Designing an antibody against a Citrobacter type III secretion system chaperone

Target chaperone: MKYINSINMLLSDLGKYIDCKDLTLNNNGSTFVFLSDMLFSFILSDEDENYQRELICIIHIAPLPKRNDEISRNLLIQLLQGNHAWSNTGGGILGFDDQTGFICLSLRLNPLQQTTEIFSAKIARLYQIASEYKSRLAVENSTAVTHY

Starting antibody, with heavy (HC) and light (LC) chains each numbered sequentially: VH: DVQLQESGPSLVKPSQTLSLTCSVTGDSIIRNNLSWIRKFPGNRLEYMGYVLFGVYIYYNPSLKSRISITRDTSKNQYYLDLNSVTTEDTATYYCANFKGEYWGQGTLVTVSA VL: DIVLTQSPATLSVTPGNSVSLSCRASQSIWSSLHWYQQKSHESPRLLIKAASILMSGIPSRFSGSGSGTDFTLSINSVETEDFGMYFCQQSDSPPYTFGGGTKLEIK

This is the structural model for those sequences.
Amino acid sequence: MKYINSINMLLSDLGKYIDCKDLTLNNNGSTFVFLSDMLFSFILSDEDENYQRELICIIHIAPLPKRNDEISRNLLIQLLQGNHAWSNTGGGILGFDDQTGFICLSLRLNPLQQTTEIFSAKIARLYQIASEYKSRLAVENSTAVTHY
Amino acid sequence: DVQLQESGPSLVKPSQTLSLTCSVTGDSIIRNNLSWIRKFPGNRLEYMGYVLFGVYIYYNPSLKSRISITRDTSKNQYYLDLNSVTTEDTATYYCANFKGEYWGQGTLVTVSA
Amino acid sequence: DIVLTQSPATLSVTPGNSVSLSCRASQSIWSSLHWYQQKSHESPRLLIKAASILMSGIPSRFSGSGSGTDFTLSINSVETEDFGMYFCQQSDSPPYTFGGGTKLEIK
């Protein structure tokens, strides 16, 4: 109850900046919004052994190229370099979601320790970083689409 | 439709603050993600800073001690302040959306005694 | 800061001929290079994003190529409305930077 209320306050305020009036968790404890060609997902974590829950914020950047070549290898190294000591992720983690085939940038938050302003600024920072990665990947993704 | 327009004085004296306004229309993503860019005589462009989601502000380190970007959401306006200007700040100032798809017409600001 | 070096500084061409403009980055920026056109007394206009993606409404005679550090803007069969300044811009890492420009002028 307190986690859901706090998260819905944070999401509702974020919605004002992105013209999304009803950005709140659904019955399954998640929601999403589409921003500038990227999907942003928000997920209430399961309760841990101490009855604590987190908000998981996920930006879906771009499909992982299905090629196994030097360009794809250098891309994966670039992603790992970005994760090293959180130097290029704004406190988040770059990863691969094998259900969707997307490279993602995710951040875990304690929703009870966020103000709406701090939360929205963190999401804006992730948007900047995700946008930089999406632009870097544009050539590889365009070639992956054209084989049909 | 998307429109951006810069306004402010065309002449500023050295050591004063240059203050410009960008009036913006468009959808929420365009209105809340805005950049300031200037073009010097001699065709050199400089990316001054930007605002994302109306709250996250980035300043070019070369300007960080002098630049301020603020906004008034009720008026759909962004404000650029550049303190302690010199003649080297003479340029045409643009606002643009963060993705660079839409630009204002630019306003020439001359810094001269 | 990532330095973008454009060459040549000026390119004179007769309408109907094709040209290529170069932009070189001081370090790899992958595909994070964008091309702008700026005509006299106008604002910059985004032509190509992410090295090779042509923006909506831009004529197909414009194309972009390259990745890493070496990028090219090509104009096939230059038309009279194409004369003006061309700038490249990187979005790989802040501060985002521009090249010094290439002036395309009538021969």
């Amino acid at each position: 109850m307190k986690y859901i209320n706090s998260i819905n306050m944070l999401l509702s305020d974020l919605g004002k900046y992105i013209d999304c009036k009803d950005l709140t968790l659904n019955n399954n404890g998640s929601t999403f919004v589409f921003l500038s060609d990227m999907l942003f997902s928000f997920i209430l974590s399961d309760e841990d052994e101490n009855y604590q829950r987190e908000l998981i914020c996920i930006i879906h950047i771009a499909p992982l190229p299905k090629r196994n070549d030097e360009i794809s290898r250098n891309l994966l190294i670039q992603l790992l370099q970005g994760n090293h000591a959180w130097s290029n992720t704004g406190g988040g983690i770059l990863g691969f979601d094998d259900q969707t085939g997307f490279i993602c940038l995710s951040l875990r938050l304690n929703p009870l320790q966020q103000t709406t302003e701090i939360f929205s600024a963190k999401i804006a920072r992730l948007y900047q970083i995700a946008s930089e990665y999406k632009s870097r990947l544009a050539v590889e993704n365009s070639t992956a689409v054209t084989h049909y | 439709d998307v429109q951006l327009q810069e306004s402010g004085p065309s002449l500023v004296k050295p050591s004063q603050t240059l203050s410009l306004t960008c009036s913006v229309t468009g959808d929420s993503i365009i209105r809340n993600n805005l950049s300031w860019i200037r073009k010097f005589p001699g065709n050199r462009l400089e990316y001054m800073g930007y605002v994302l989601f109306g709250v996250y502000i980035y300043y070019n380190p070369s300007l960080k001690s002098r630049i301020s970007i603020t906004r008034d959401t009720s008026k759909n306006q962004y404000y650029l302040d550049l303190n302690s200007v010199t003649t080297e700040d003479t340029a045409t100032y643009y606002c643009a959306n963060f993705k660079g798809e839409y630009w204002g017409q630019g306003t020439l600001v001359t810094v001269s005694a | 800061d990532i330095v973008l070096t454009q060459s040549p500084a000026t390119l004179s061409v007769t309408p109907g001929n094709s040209v290529s403009l170069s932009c070189r980055a001081s370090q790899s920026i992958w595909s994070s290079l964008h091309w702008y056109q700026q005509k006299s007394h106008e604002s910059p206009r985004l032509l190509i994003k992410a090295a090779s993606i042509l923006m909506s409404g831009i004529p197909s005679r414009f194309s972009g190529s390259g990745s890493g550090t070496d990028f090219t803007l090509s104009i096939n069969s230059v038309e009279t409305e194409d004369f003006g300044m061309y700038f490249c811009q990187q979005s790989d890492s802040p501060p985002y930077t521009f090249g010094g420009g290439t002036k395309l002028e009538i021969k």

All structures and binding effects here are computed predictions, and none has been measured.

1. Which way does predicted binding move with HC I30→P and HC F98→Y? Upward, so this mutant becomes the parent, the design on which further edits are made. HC position 30, in CDR-H1, has no lasting contact with the target as either residue. In CDR-H3, tyrosine rests against the target's helical Y127 just as phenylalanine does. Proline may stiffen its loop, and tyrosine adds a hydroxyl while keeping the ring, but the contacts do not explain the gain.

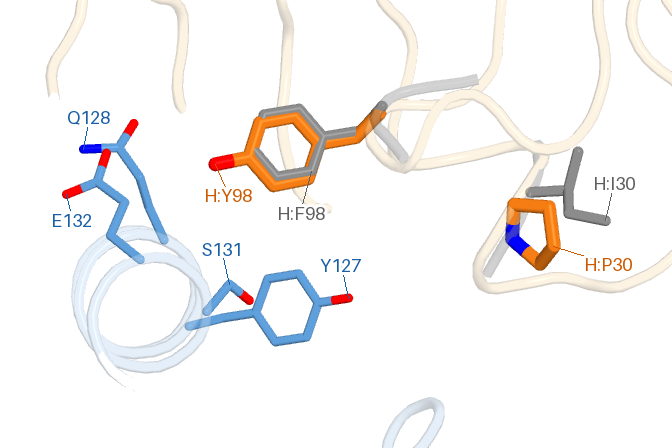
HC F98→Y and HC I30→P with target Y127, Q128, S131 and E132, showing old side chains in gray, new ones in orange and target residues in blue. In every panel, a dashed line is a polar contact in that particular model; only those that persist from model to model count as bonds in the text.

2. Is the mutant with HC N32→G and LC D92→S predicted to bind more strongly or more weakly than the parent? Far more weakly. In the parent, HC N32 hydrogen-bonds to the backbone of target Y17. LC D92, in CDR-L3, lies against target R136, forming a salt bridge and a hydrogen bond from its own backbone. The mutant cannot be placed reliably on the target. Shortening both side chains may loosen separate anchors at once, though their shares are unknown.

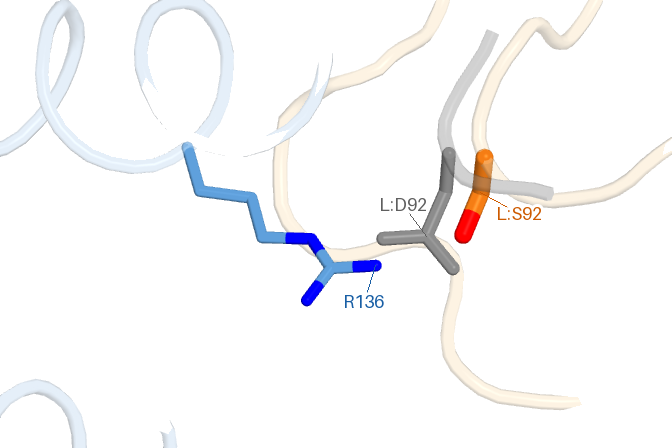
LC D92→S beside target R136.

3. Would HC Y98→Q, LC S31→Q and LC H34→Q strengthen the predicted grip? No, they weaken it. HC Q98 gains a hydrogen bond to target Q128 but gives up the ring's packing on Y127. LC Q31, in CDR-L1, still touches target V139 but loses serine's hydrogen bonds with the backbone of R136 and V139. LC Q34 loses histidine's faint contact with target S135. Nearby, LC S32 trades its bond to the R136 backbone for one to S135. The new bonds apparently do not repay the lost packing and backbone pairing.

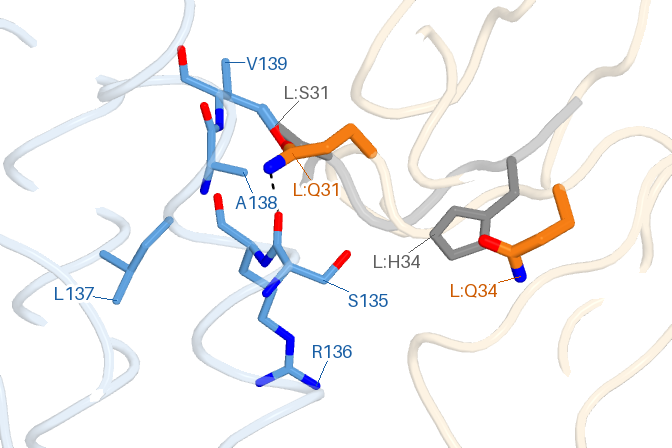
LC S31→Q and LC H34→Q with the target stretch from S135 to V139.

4. In which direction do HC I29→L, LC S32→E and LC S52→M shift predicted binding? Sharply downward. In the parent, HC I29 packs against target I18 and L35, while LC S52 only grazes V139. LC S32 sits against target S135 and hydrogen-bonds to the R136 backbone. No dependable complex emerges for the mutant. One plausible cause is that glutamate is too large for a position so close to the target's helix, but the other edits may contribute.

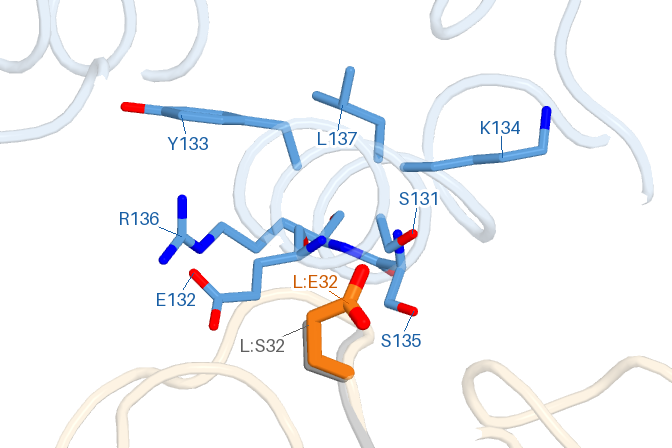
LC S32→E laid onto the parent's pose, with target residues S131 to L137.

5. Do HC F53→L, LC S32→M and LC P94→R make a stronger or a weaker predicted binder? A much weaker one. The parent's HC F53, in CDR-H2, nestles among target I18, L35, I123, A124 and Y127, a hydrophobic patch that leucine would probably fill less fully. Methionine again puts a long side chain where LC S32 meets target S135 and R136. LC P94 only brushes target E132. The mutant's placement is too uncertain to reveal new contacts or single out a cause.

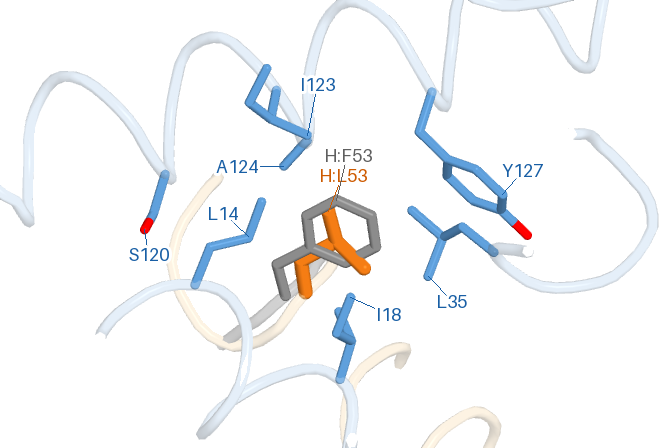
HC F53→L among target L14, I18, L35, I123, A124 and Y127.

6. Would HC S28→D, LC I29→Y and LC S32→N tighten the modelled hold on the target? No, they loosen it greatly, leaving no trustworthy pose. In the parent, HC S28 just reaches target D19, so aspartate could bring like charges together. LC I29 has only a slight contact with target R136, and tyrosine is considerably bulkier. LC S32 has now been replaced by charged, hydrophobic and neutral polar residues, all larger than serine. Size is a reasonable suspect, although none of these edits comes alone.

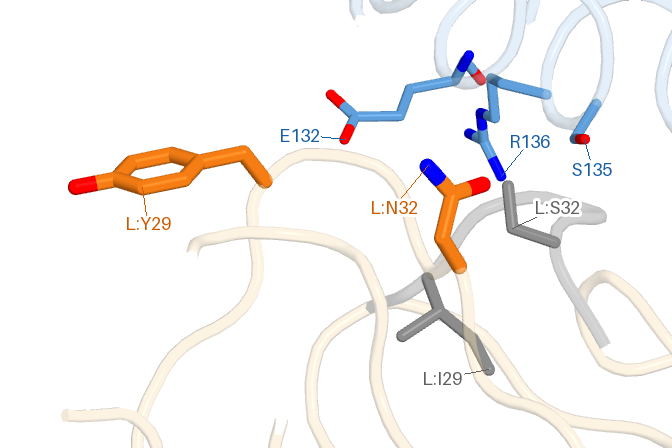
LC S32→N and LC I29→Y near target E132, S135 and R136.

7. Which way does predicted binding go with HC P30→I, HC N32→G and HC N33→D? Neither way, and the parent stays. HC position 30 remains out of steady contact, and HC D33 skims target Y127 as asparagine does. HC G32 loses the hydrogen bond to the target's Y17 backbone. Elsewhere, HC L52 gains packing on Y127, while LC S31 loses its backbone pairing with target R136. Since glycine is tolerated here, suspicion for mutant 2 shifts toward LC D92→S.

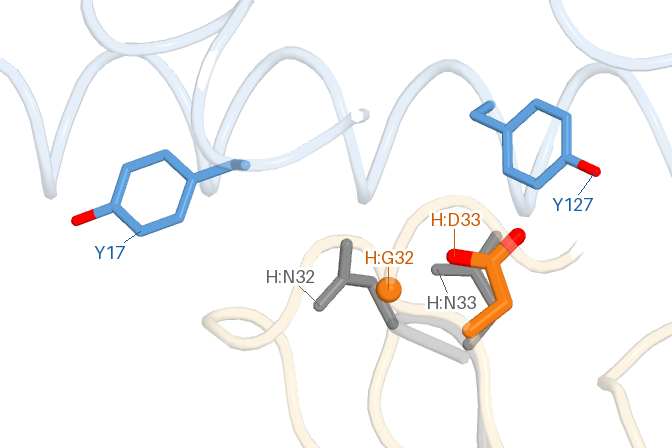
HC N32→G and HC N33→D with target Y17 and Y127.

8. Is the mutant carrying HC N32→I and LC D92→F expected to be stronger or weaker than the parent? Far weaker, with no reliable binding pose. Isoleucine's side chain cannot make HC N32's hydrogen bond to the target's Y17 backbone. Phenylalanine replaces LC D92, the compact polar partner of target R136, with a bulky nonpolar ring. Given that the Y17 bond seems dispensable in mutant 7, the LC edit is the likelier problem.

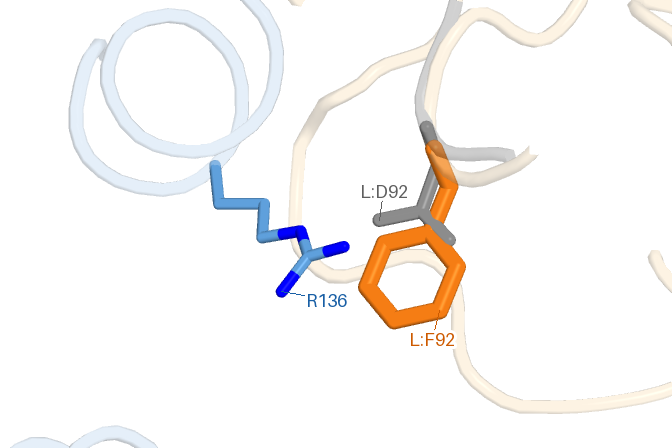
LC D92→F beside target R136.

9. Would LC A50→L and LC Y96→F improve the predicted grip? No, they weaken it severely. The parent's LC A50, in CDR-L2, lightly touches target S135, A138 and V139, where the helix gives way to a loop. LC Y96, in CDR-L3, hydrogen-bonds to target E132. The mutant has no convincing placement. Leucine may crowd the end of the helix, and phenylalanine lacks the hydroxyl that suits a glutamate partner.

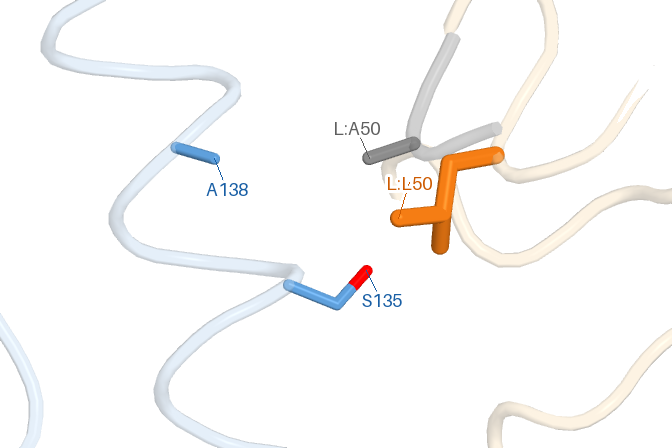
LC A50→L near target S135 and A138.

10. How does predicted binding change with HC K99→L, LC D92→N and LC P94→R? It improves, and all three edits pass into the new parent. LC N92 gives up the salt bridge to target R136, yet keeps the packing and backbone hydrogen bond and adds a side-chain hydrogen bond. Aspartate's size and polarity may therefore matter more than its charge. LC R94 packs against target Q128, whereas proline only brushes E132. HC L99 keeps light contact with target S36 and Y127 but no longer reaches D37 or S131. HC L52 also gains packing on Y127, while HC Y50 loses its hydrogen bond to Q128. The credit belongs to the combination.

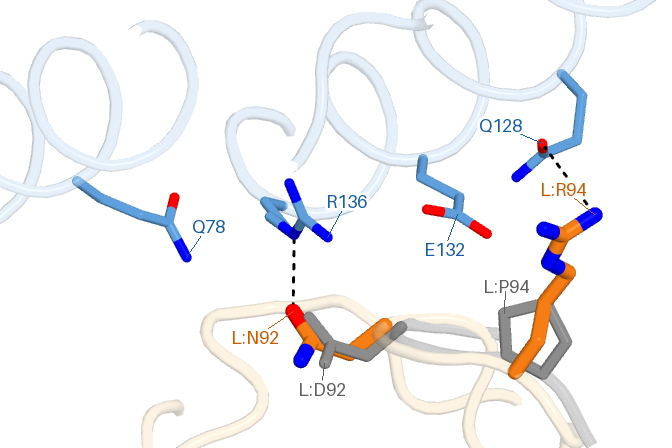
LC D92→N and LC P94→R with target Q128, E132 and R136.

11. Do HC N32→I, HC G54→E and LC R94→T give a stronger or a weaker predicted binder? A weaker one, so the parent stands. HC I32 loses both the packing and the hydrogen bond that asparagine has with target Y17, although HC E54 now leans on that residue more than glycine does. LC T94 leaves target Q128 and only grazes E132, while HC Y50 recovers its bond to Q128. The gains seem not to cover the losses, which fits a useful role for arginine's reach.

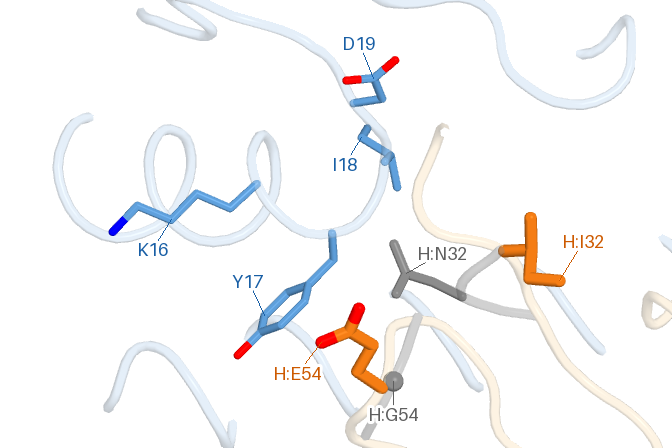
HC N32→I and HC G54→E with target K16, Y17, I18 and D19.

12. Would HC N33→D, LC S32→A and LC S52→Y strengthen the modelled grip? Yes, and this mutant becomes the parent. LC A32 loses serine's hydrogen bond to the target's R136 backbone but packs against both S135 and R136, consistent with a site that wants something small. LC Y52 lies along the target's loop at A138, V139 and E140, which serine scarcely reaches. LC A50 settles against S135, while LC S31 loses its packing on V139. HC D33 still only skims target Y127. The new LC packing probably drives the gain, though no edit is isolated.

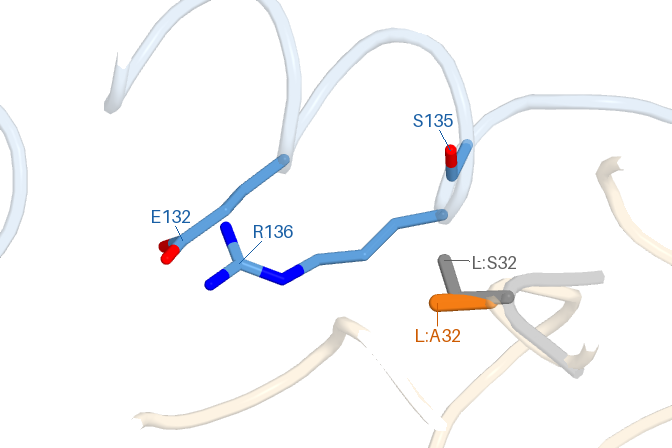
LC S32→A with target E132, S135 and R136.

13. Which way do HC V55→I, HC Y56→V and LC R94→D move predicted binding? Steeply downward, and the pose becomes unreliable. In the parent, HC V55 fits among target Y17, E117, S120 and A121, and HC Y56 covers target A124 and R125. LC R94 packs on and hydrogen-bonds to target Q128. Isoleucine may overfill the first site, valine would cover less of the second, and aspartate brings a negative charge near target E132. Any of these could contribute.

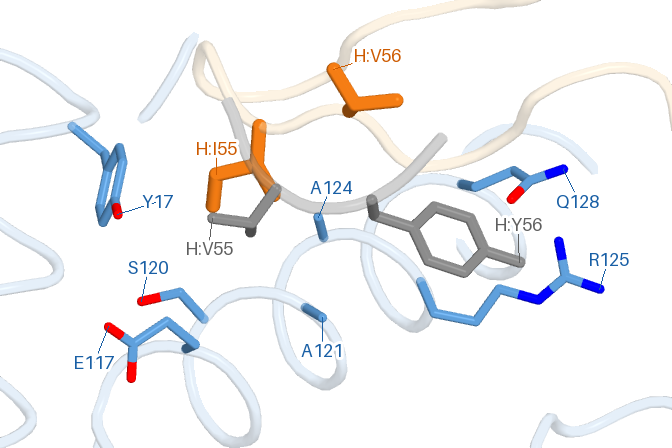
HC V55→I and HC Y56→V with target Y17, E117, S120, A121, A124 and R125.

14. Is the mutant with HC Y50→V and LC Y96→F predicted to be stronger or weaker than the parent? Weaker. HC position 50 makes only glancing contact with target Q128 either way. LC F96 still packs on target E132 but loses the hydrogen bond, and LC A50 loses its packing on S135. HC Y56 gains a hydrogen bond to Q128 and LC R94 a salt bridge to E132, evidently without making up the difference. The missing hydroxyl is a plausible cost, as in mutant 9.

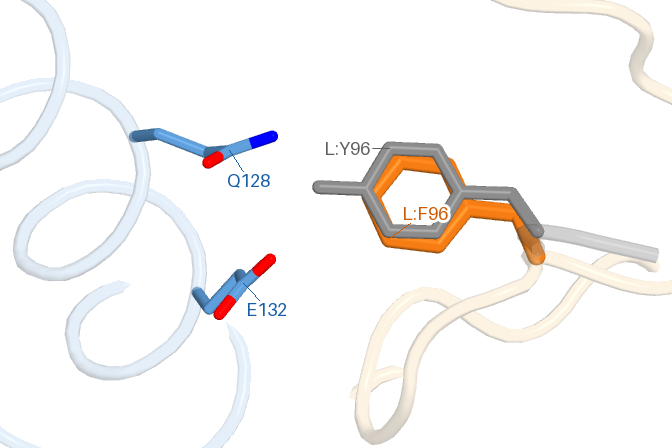
LC Y96→F with target Q128 and E132.

The best design is mutant 12, which has a confidently modelled interface and is predicted to bind far better than the start. It carries HC I30→P, N33→D, F98→Y and K99→L, with LC S32→A, S52→Y, D92→N and P94→R.

Its sequence: VH: DVQLQESGPSLVKPSQTLSLTCSVTGDSIPRNDLSWIRKFPGNRLEYMGYVLFGVYIYYNPSLKSRISITRDTSKNQYYLDLNSVTTEDTATYYCANYLGEYWGQGTLVTVSA VL: DIVLTQSPATLSVTPGNSVSLSCRASQSIWSALHWYQQKSHESPRLLIKAAYILMSGIPSRFSGSGSGTDFTLSINSVETEDFGMYFCQQSNSRPYTFGGGTKLEIK

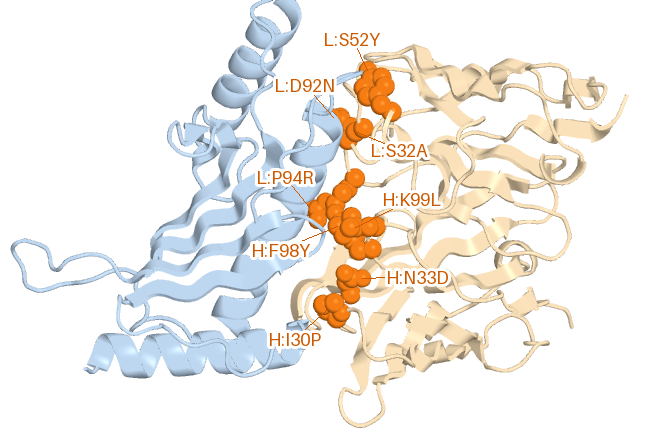
The whole final complex, with the target in pale blue, the antibody in pale orange and side chains that differ from the start as orange spheres.

What does this target want from a binder? With the caution that every edit came in company, the predictions favor hydrophobic and aromatic side chains across its helices: HC F53 in the patch around target I18, L35 and Y127, with HC L52, V55 and Y56 alongside and a ring at HC 98 on Y127. They favor polar partners further along: LC R94 for target Q128, LC Y96 with its hydroxyl for E132, and asparagine or aspartate at LC 92 for R136. Around target S135 and R136 they favor small residues at LC 31, 32 and 50, with LC W30 packing on N74, Q78 and R136, and LC Y52 covering the loop from A138 to E140. They argue against enlarging those small residues, trimming the aromatic ones, or placing an acid at LC 94.